# Mutating a nanobody against a dioxygenase small subunit

The starting design was a 124-residue nanobody set against the small subunit of an actinomycete 3-phenylpropionate/cinnamic acid dioxygenase. Nothing here was measured: all structures and outcomes are predictions.

Target sequence: MSADARLRLLLDRTEISDLLVRFARCLDERDFAGYAALFTDDCWLRLPGAEHRRRPGLAEFVAADLGRYHRTQHLSTNHQVEVHEGGDGDTASSRSYLYAVHLRSAEDPTDWWSVGGWYDNTYRREGGVWRIHTVEATPIWIGEGKQRPGNAG

Starting nanobody: QVQLVESGGGLVQPGGSLRLSCAASGFFFFLFGMNWVRQPPGKGLEWVSGIDYNGDKTVYADSVEGRFTIIRDNDKKMVYLQMTSLKTEDTAVYYCAKDSEPGVSGRADGLDHEGQGTQVTVSS

Co-folded model of the target and the binder:
Amino acid sequence: MSADARLRLLLDRTEISDLLVRFARCLDERDFAGYAALFTDDCWLRLPGAEHRRRPGLAEFVAADLGRYHRTQHLSTNHQVEVHEGGDGDTASSRSYLYAVHLRSAEDPTDWWSVGGWYDNTYRREGGVWRIHTVEATPIWIGEGKQRPGNAG
Amino acid sequence: QVQLVESGGGLVQPGGSLRLSCAASGFFFFLFGMNWVRQPPGKGLEWVSGIDYNGDKTVYADSVEGRFTIIRDNDKKMVYLQMTSLKTEDTAVYYCAKDSEPGVSGRADGLDHEGQGTQVTVSS
Repeated sequence: MSADARLRLLLDRTEISDLLVRFARCLDERDFAGYAALFTDDCWLRLPGAEHRRRPGLAEFVAADLGRYHRTQHLSTNHQVEVHEGGDGDTASSRSYLYAVHLRSAEDPTDWWSVGGWYDNTYRREGGVWRIHTVEATPIWIGEGKQRPGNAG
Repeated sequence: QVQLVESGGGLVQPGGSLRLSCAASGFFFFLFGMNWVRQPPGKGLEWVSGIDYNGDKTVYADSVEGRFTIIRDNDKKMVYLQMTSLKTEDTAVYYCAKDSEPGVSGRADGLDHEGQGTQVTVSS
């Protein structure tokens, strides 16, 4: 592999890892328009509680889901990126680990739940820019903060 | 797409029994609490019963406690409502509903119901 080809691969892997970082950051900072802009027009997201197809409506979809929480923190780690050179040379895939904490109330920092698992993503380069094409969540475990007495119902 | 398909309703006499079924697909069923809600004739929706993601906790509306039992089967992605000692007041369309948040049943943040429901009619 030539030095130029190795540099392109490194840049591609870095850019895709940055997409995973921005995926998490946009959700946590409530930049839902910026979140939607990370995706291809024909994207498909399969998340723990629902799915969404295509970029139109995606910002509203995640806003409705996350707007119920005071704050969230999505941690994206263990980025495993493969760039697929061939044909048009413009695709990639990744697996990354997710850990997402959802805080329900500003008044009680122990009132939270979390999900752990991983994402399997695909990517497409469009006009020189990498975008997320598909997202598939595989949730494995959940965590809960302390429940307050008398919270039935 | 979240899909919840209810079945098992019918016509029964007071004191009778029915078992309702709900088949779930399109989401990670084992993460979510599940509920039954009902809509009596001419009235709004009322919550009947809930079960947490692993089945450890069940809760019931006062009007059905002791008569109804909620059960889930995570391998089959099914929720059931076993109804006994039925009363005319139990006449309603029954819907299966997914909690909006993983893990916890009975959170007030809304319930997702997507199905057509199943009619239960209790009459002499």

Numbering is sequential along each chain and follows no antibody scheme. The binder's first loop laid F27, F28, F30, L31 and F32 over a nonpolar patch around target P48, G49 and P139. Binder Y53 rested on target I142. In the third loop, E101 formed a salt bridge with target R104, and P102 lay against target W113. Each trial began from the best design so far, called the parent.

## Trial 1: D109E

Binder D109, which had no lasting contact with the target, was lengthened to glutamate. Put simply, the binder was predicted to stick just as before, and the parent was retained. E109 found no partner either, so keeping the charge probably changed little.

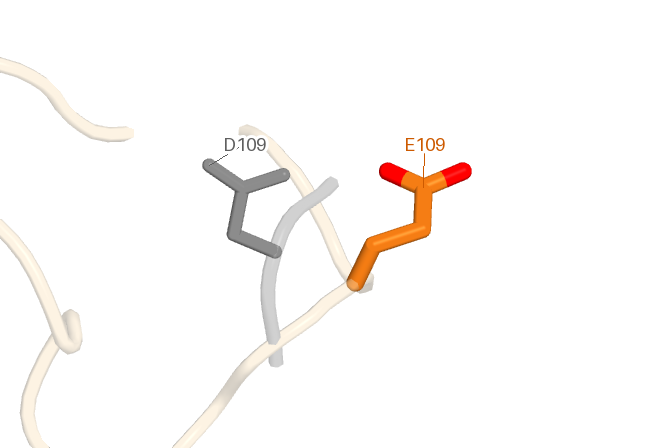
D109E, with the old side chain gray and the new one orange; target residues, blue in close-ups, are too distant to appear here. The close-ups each come from a single predicted structure, whose polar contacts are dashed; the discussion ignores those that don't recur across predictions.

## Trial 2: G103A

Binder G103 only grazed target I142 and E144. Compared with the parent, G103A was predicted to enhance affinity, and it was carried forward.

The alanine packed against target W113 and I142, and the pose shifted. Binder F30 reached target I140 and binder Y53 gained a hydrogen bond to target E144, while the first loop gave up some contact with target P48 and G49. The added methyl group probably filled a small nonpolar gap.

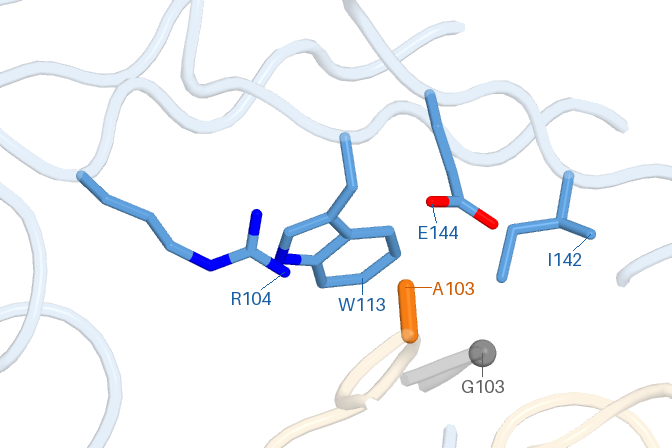
G103A beside target R104, W113, I142 and E144.

## Trial 3: Y53R

Binder Y53 lay against target I142 and E144, hydrogen-bonding to the latter. In the Y53R variant, predicted binding was weaker than in the parent, so the mutation was dropped. No reliable pose emerged to explain why. An opposite charge nearby was apparently not enough to favor arginine in this parent.

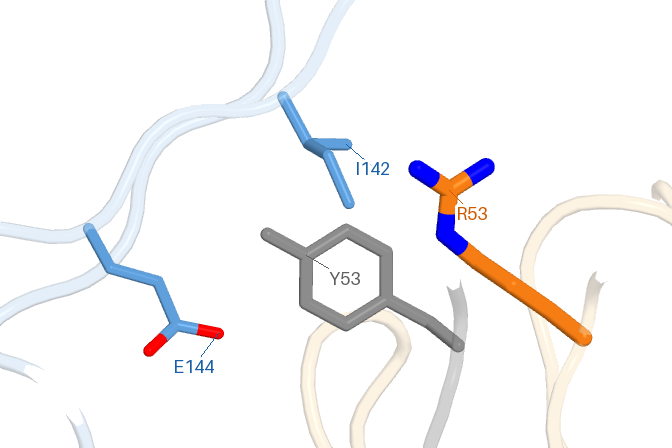
Y53R with target I142 and E144.

## Trial 4: F28L, F30M, V59L and P102L

Binder F28 touched target P48 and P139, F30 covered target P139 through W141, and P102 met target W113. Binder V59 had no stable contact. Per the model, these four mutations probably lowered affinity greatly, and none was kept. The variant could not be placed with confidence. Removing three contacting rings at once may have spoiled the fit.

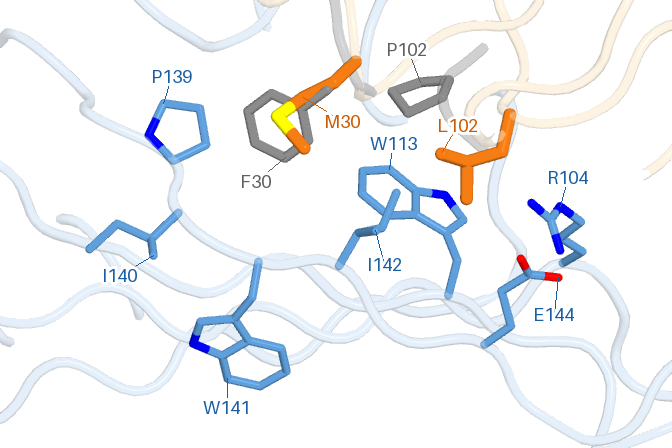
P102L and F30M with target W113, P139, I140 and W141.

## Trial 5: F28A and L31M

Binder F28 sat on target P48 and P139, and L31 on target P139 and I142. Modelled binding moved upward after F28A and L31M, making this the new parent.

M31 kept the leucine's partners and added target P48, W113 and V115. A28 formed a backbone hydrogen bond with target P48, although binder A103 lost target I142. Flexible methionine may have reached further into the nonpolar patch while alanine let the backbone settle, but neither was tested alone.

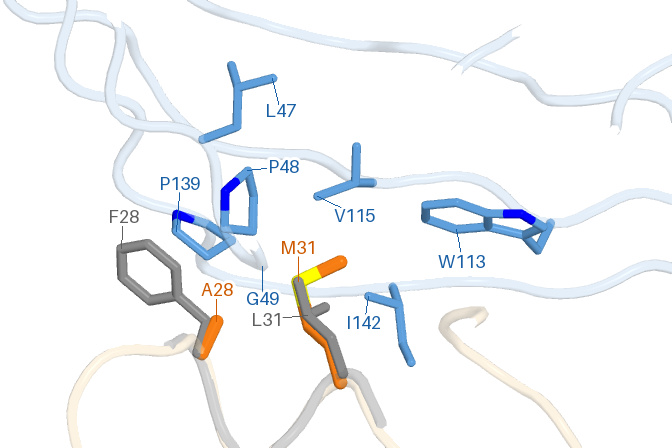
L31M and F28A with target P48, W113, V115, P139 and I142.

## Trial 6: F27W, F30L, Y53T and A103V

Binder F27 brushed target P48 and G49, and F30 covered target P139 through W141. Y53 held target I142 and E144, while A103 met target W113. The prediction for the set was a severe impairment, and the parent stood. With no dependable pose, one can only suspect that the shorter residues at 30 and 53 left useful surface uncovered.

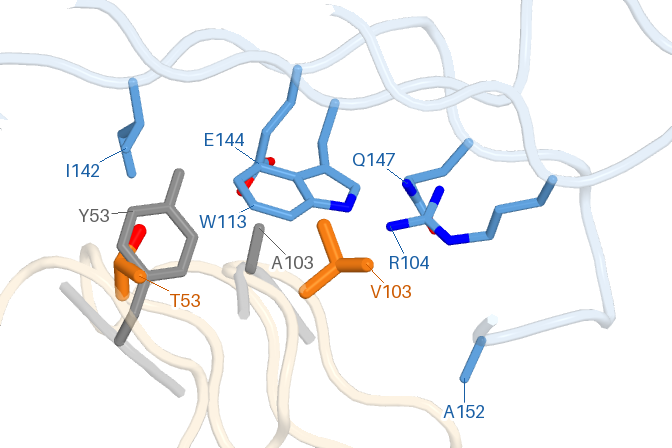
A103V and Y53T with target R104, W113, I142 and E144.

## Trial 7: F32P, Y53M and V104Y

Binder F32 rested on target P48 and G49, Y53 engaged target I142 and E144, and binder V104 skimmed target R104. In short, the mutations were predicted to make the binder stick far less tightly, and they were discarded. The pose was unresolved. Proline may have distorted the first loop, and methionine lacks the tyrosine's hydroxyl group.

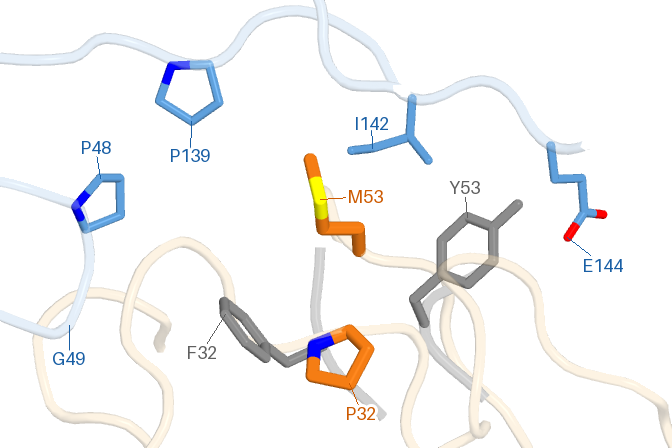
Y53M and F32P with target P48, G49, I142 and E144.

## Trial 8: S100A, A108G and G110D

Binder S100 lightly touched target R68, while binder A108 and G110 had no regular partners. Together, the mutations were predicted to enhance affinity over the parent, and all three were adopted.

D110 formed a salt bridge with target R68, and binder A28 gained packing against target P139. A100 still only skimmed the arginine, and G108 remained unengaged. The charge pair is a plausible contributor, though this trial did not isolate it.

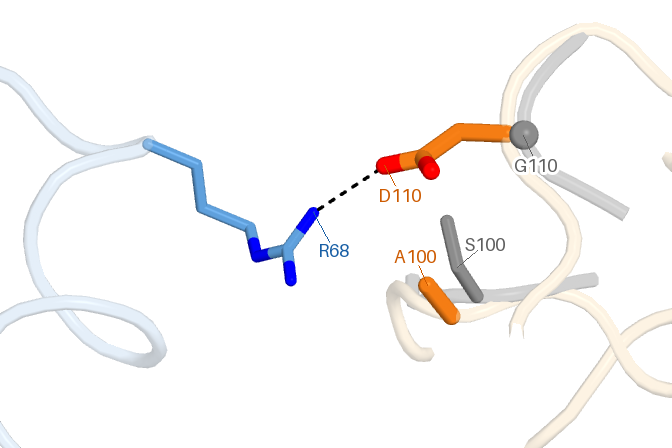
S100A and G110D beside target R68.

## Trial 9: L111I

Binder L111 made no persistent contact with the target. In the L111I variant, computed binding was about as strong as in the parent, which stayed in place. Isoleucine made no such contact either, so moving the side-chain branch probably mattered little.

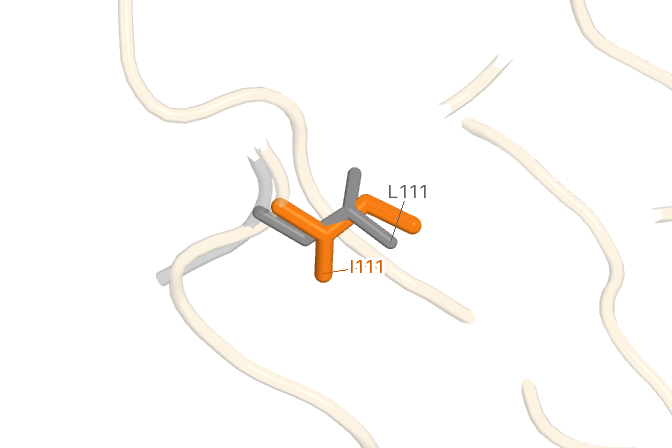
L111I, with no target residue near enough to draw.

## Trial 10: A28G and Y53M

Binder A28 packed against target P48 and P139, with a backbone hydrogen bond to the former. Y53 touched target I142 and hydrogen-bonded to target E144. Per the model, the pair of mutations probably lowered affinity, and it was rejected.

G28 kept the backbone bond but lost the packing, whereas M53 kept the packing but lost its hydrogen bond. Binder F27 also left target G49. Any of these losses could have contributed.

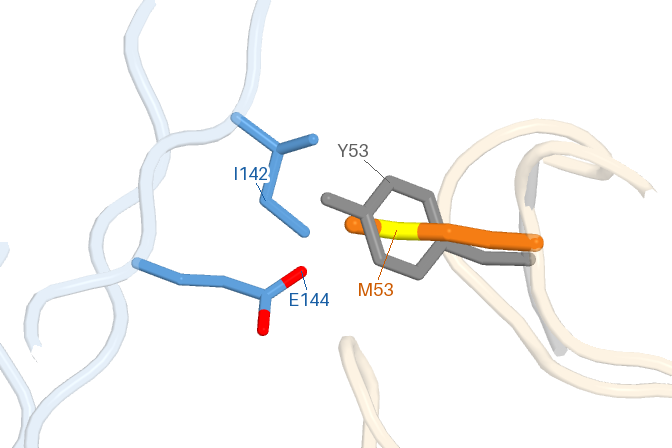
Y53M beside target I142 and E144.

## Trial 11: A28F, F29L, M31L and A100K

Binder A28 met target P48 and P139, and M31 spanned target P48, W113, V115, P139 and I142. Binder F29 had no steady partner, and A100 grazed target R68. Relative to the parent, modelled binding moved downward, so the set was dropped.

L31 did not reach target W113 or V115, and binder K98 lost its contact with target G49. F28 retained the alanine's contacts, while L29 and K100 added none. This fits a role for methionine's reach, although a lysine near target R68 may also have been repelled.

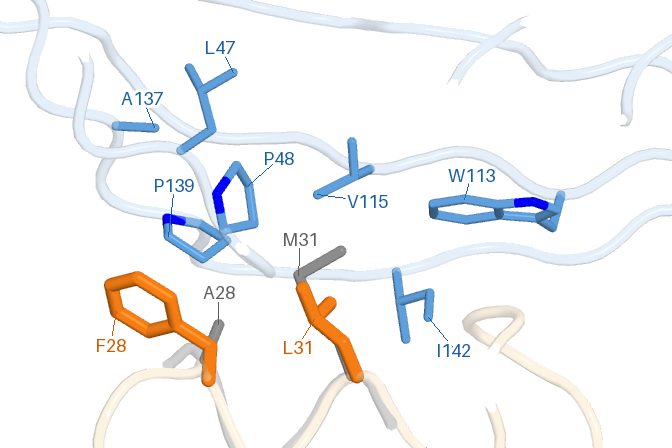
M31L and A28F with target P48, W113, V115, P139 and I142.

## Trial 12: K57G, A100L and V104P

Binder K57 hydrogen-bonded to target Q147, while binder A100 and V104 just reached target R68 and R104, respectively. The computed verdict was a probable impairment, and the parent was kept.

L100 now packed against target R68, and P104 against target R104 and E144. However, the bond to target Q147 vanished, as did binder D110's salt bridge and A28's contact with target P139. The new packing apparently did not repay those losses.

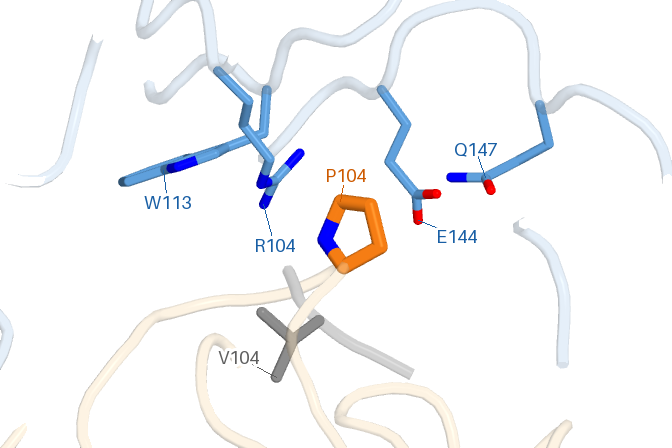
Binder V104P with target R104, W113, E144 and Q147.

## Trial 13: A28S, A103P and V104G

Binder A28 lay on target P48 and P139. A103 touched target W113 and E144 and made a backbone hydrogen bond to target R104, which binder V104 brushed. Put simply, the variant was expected to stick much less tightly, and it was set aside.

S28 preserved its contacts. P103 gained target I142 but lost the backbone bond, and G104 had no lasting contact. Binder Y53 also parted from target E144, and K98 from target G49. Proline's rigid backbone may have reshaped the third loop and disturbed its neighbors.

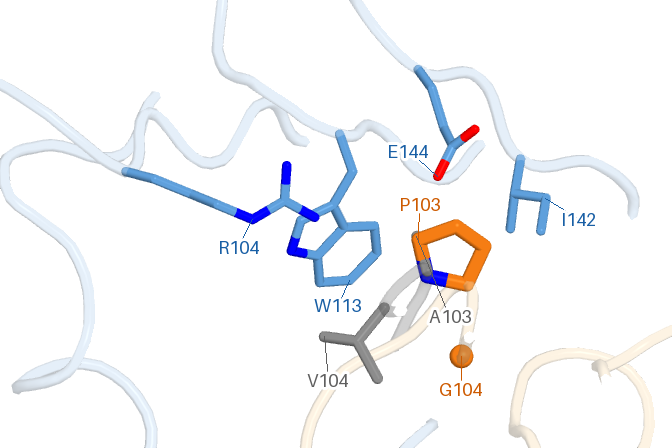
A103P and V104G with target R104, W113, I142 and E144.

## Trial 14: M31V, F32Y, E101R and V104P

Binder M31 and F32 covered the nonpolar patch around target P48. E101 lay against target R68 and Y69 and paired with target R104, which binder V104 grazed. Per the model, these mutations probably cut affinity sharply, and none went forward.

No trustworthy pose was found. Placing a positive charge near two target arginines is a likely liability, as is shortening residue 31, but their effects could not be separated.

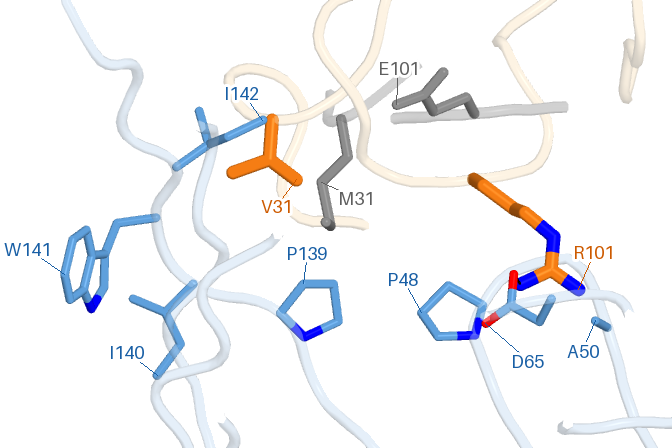
M31V and E101R with target P48, D65, P139 and I142.

## Trial 15: A103V and D110Q

Binder A103 contacted target R104, W113 and E144, and D110 paired with target R68. Predicted binding moved neither up nor down to any clear degree, so the parent remained.

Q110 lost the salt bridge. V103 kept the alanine's contacts, and both it and binder F30 gained target I142. Either the added packing offset the loss, or the bridge contributed little.

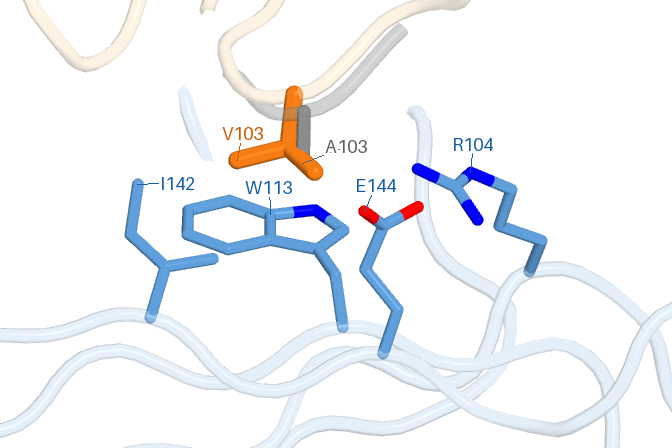
A103V with target R104, W113, I142 and E144.

## Trial 16: G33A, D52N, Y53R and V104G

Binder G33 and D52 had no consistent target contact. Y53 touched target I142 and hydrogen-bonded to target E144, and binder V104 skimmed target R104. Compared with the parent, the combination was predicted to enhance affinity, and it was adopted.

R53 stayed against target I142 and formed a salt bridge with target E144, while the other three residues gained no contacts. Y53R alone had fared worse in an earlier parent, so context apparently mattered. Neutralizing the adjacent binder D52 may have freed the arginine to pair with the target, though the other mutations, including those inherited since, could also be responsible.

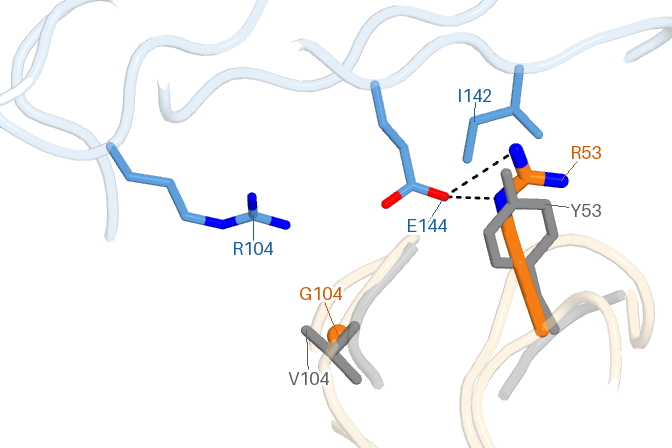
Y53R and V104G with target R104, I142 and E144.

## The resulting design

The best design came from trial 16 and was predicted to bind far better than the start, with moderate confidence in its interface. It carried F28A, L31M, G33A, D52N, Y53R, S100A, G103A, V104G, A108G and G110D.

Final nanobody: QVQLVESGGGLVQPGGSLRLSCAASGFAFFMFAMNWVRQPPGKGLEWVSGINRNGDKTVYADSVEGRFTIIRDNDKKMVYLQMTSLKTEDTAVYYCAKDAEPAGSGRGDDLDHEGQGTQVTVSS

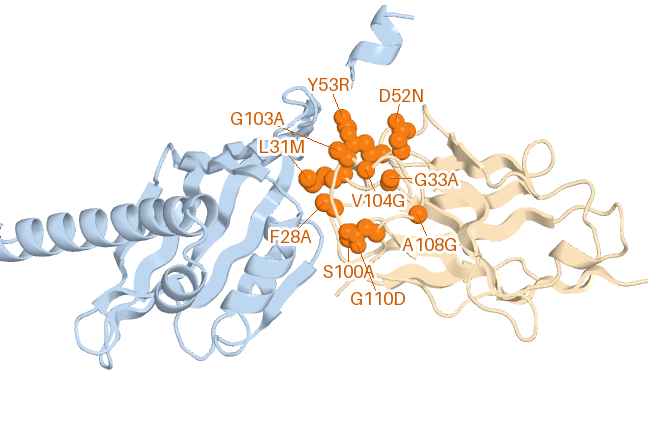
The whole final complex, with the target pale blue, the binder pale orange and side chains that differ from the start as orange spheres.

## What this target wants from a binder

The predictions favor nonpolar cover over target P48, W113, V115, P139 and I142. In the binder, that meant flexible methionine at 31, phenylalanines at 30 and 32, and proline at 102. Alanine suited 28 and 103, where the backbone hydrogen-bonded to target P48 and R104, respectively. Valine at 103 was also tolerated alongside D110Q.

Around this patch, they favor complementary charges: binder E101 for target R104, and the apparently less essential D110 for target R68. Position 53 did best with a side chain that both packed against target I142 and bonded to target E144, either tyrosine or, in suitable surroundings, arginine.

The predictions discourage proline at binder 32 or 103, positive charge at 100 or 101, shorter side chains at 31, and removing several contacting rings together. These warnings all come from combined mutations, so the blame on any single one remains an inference.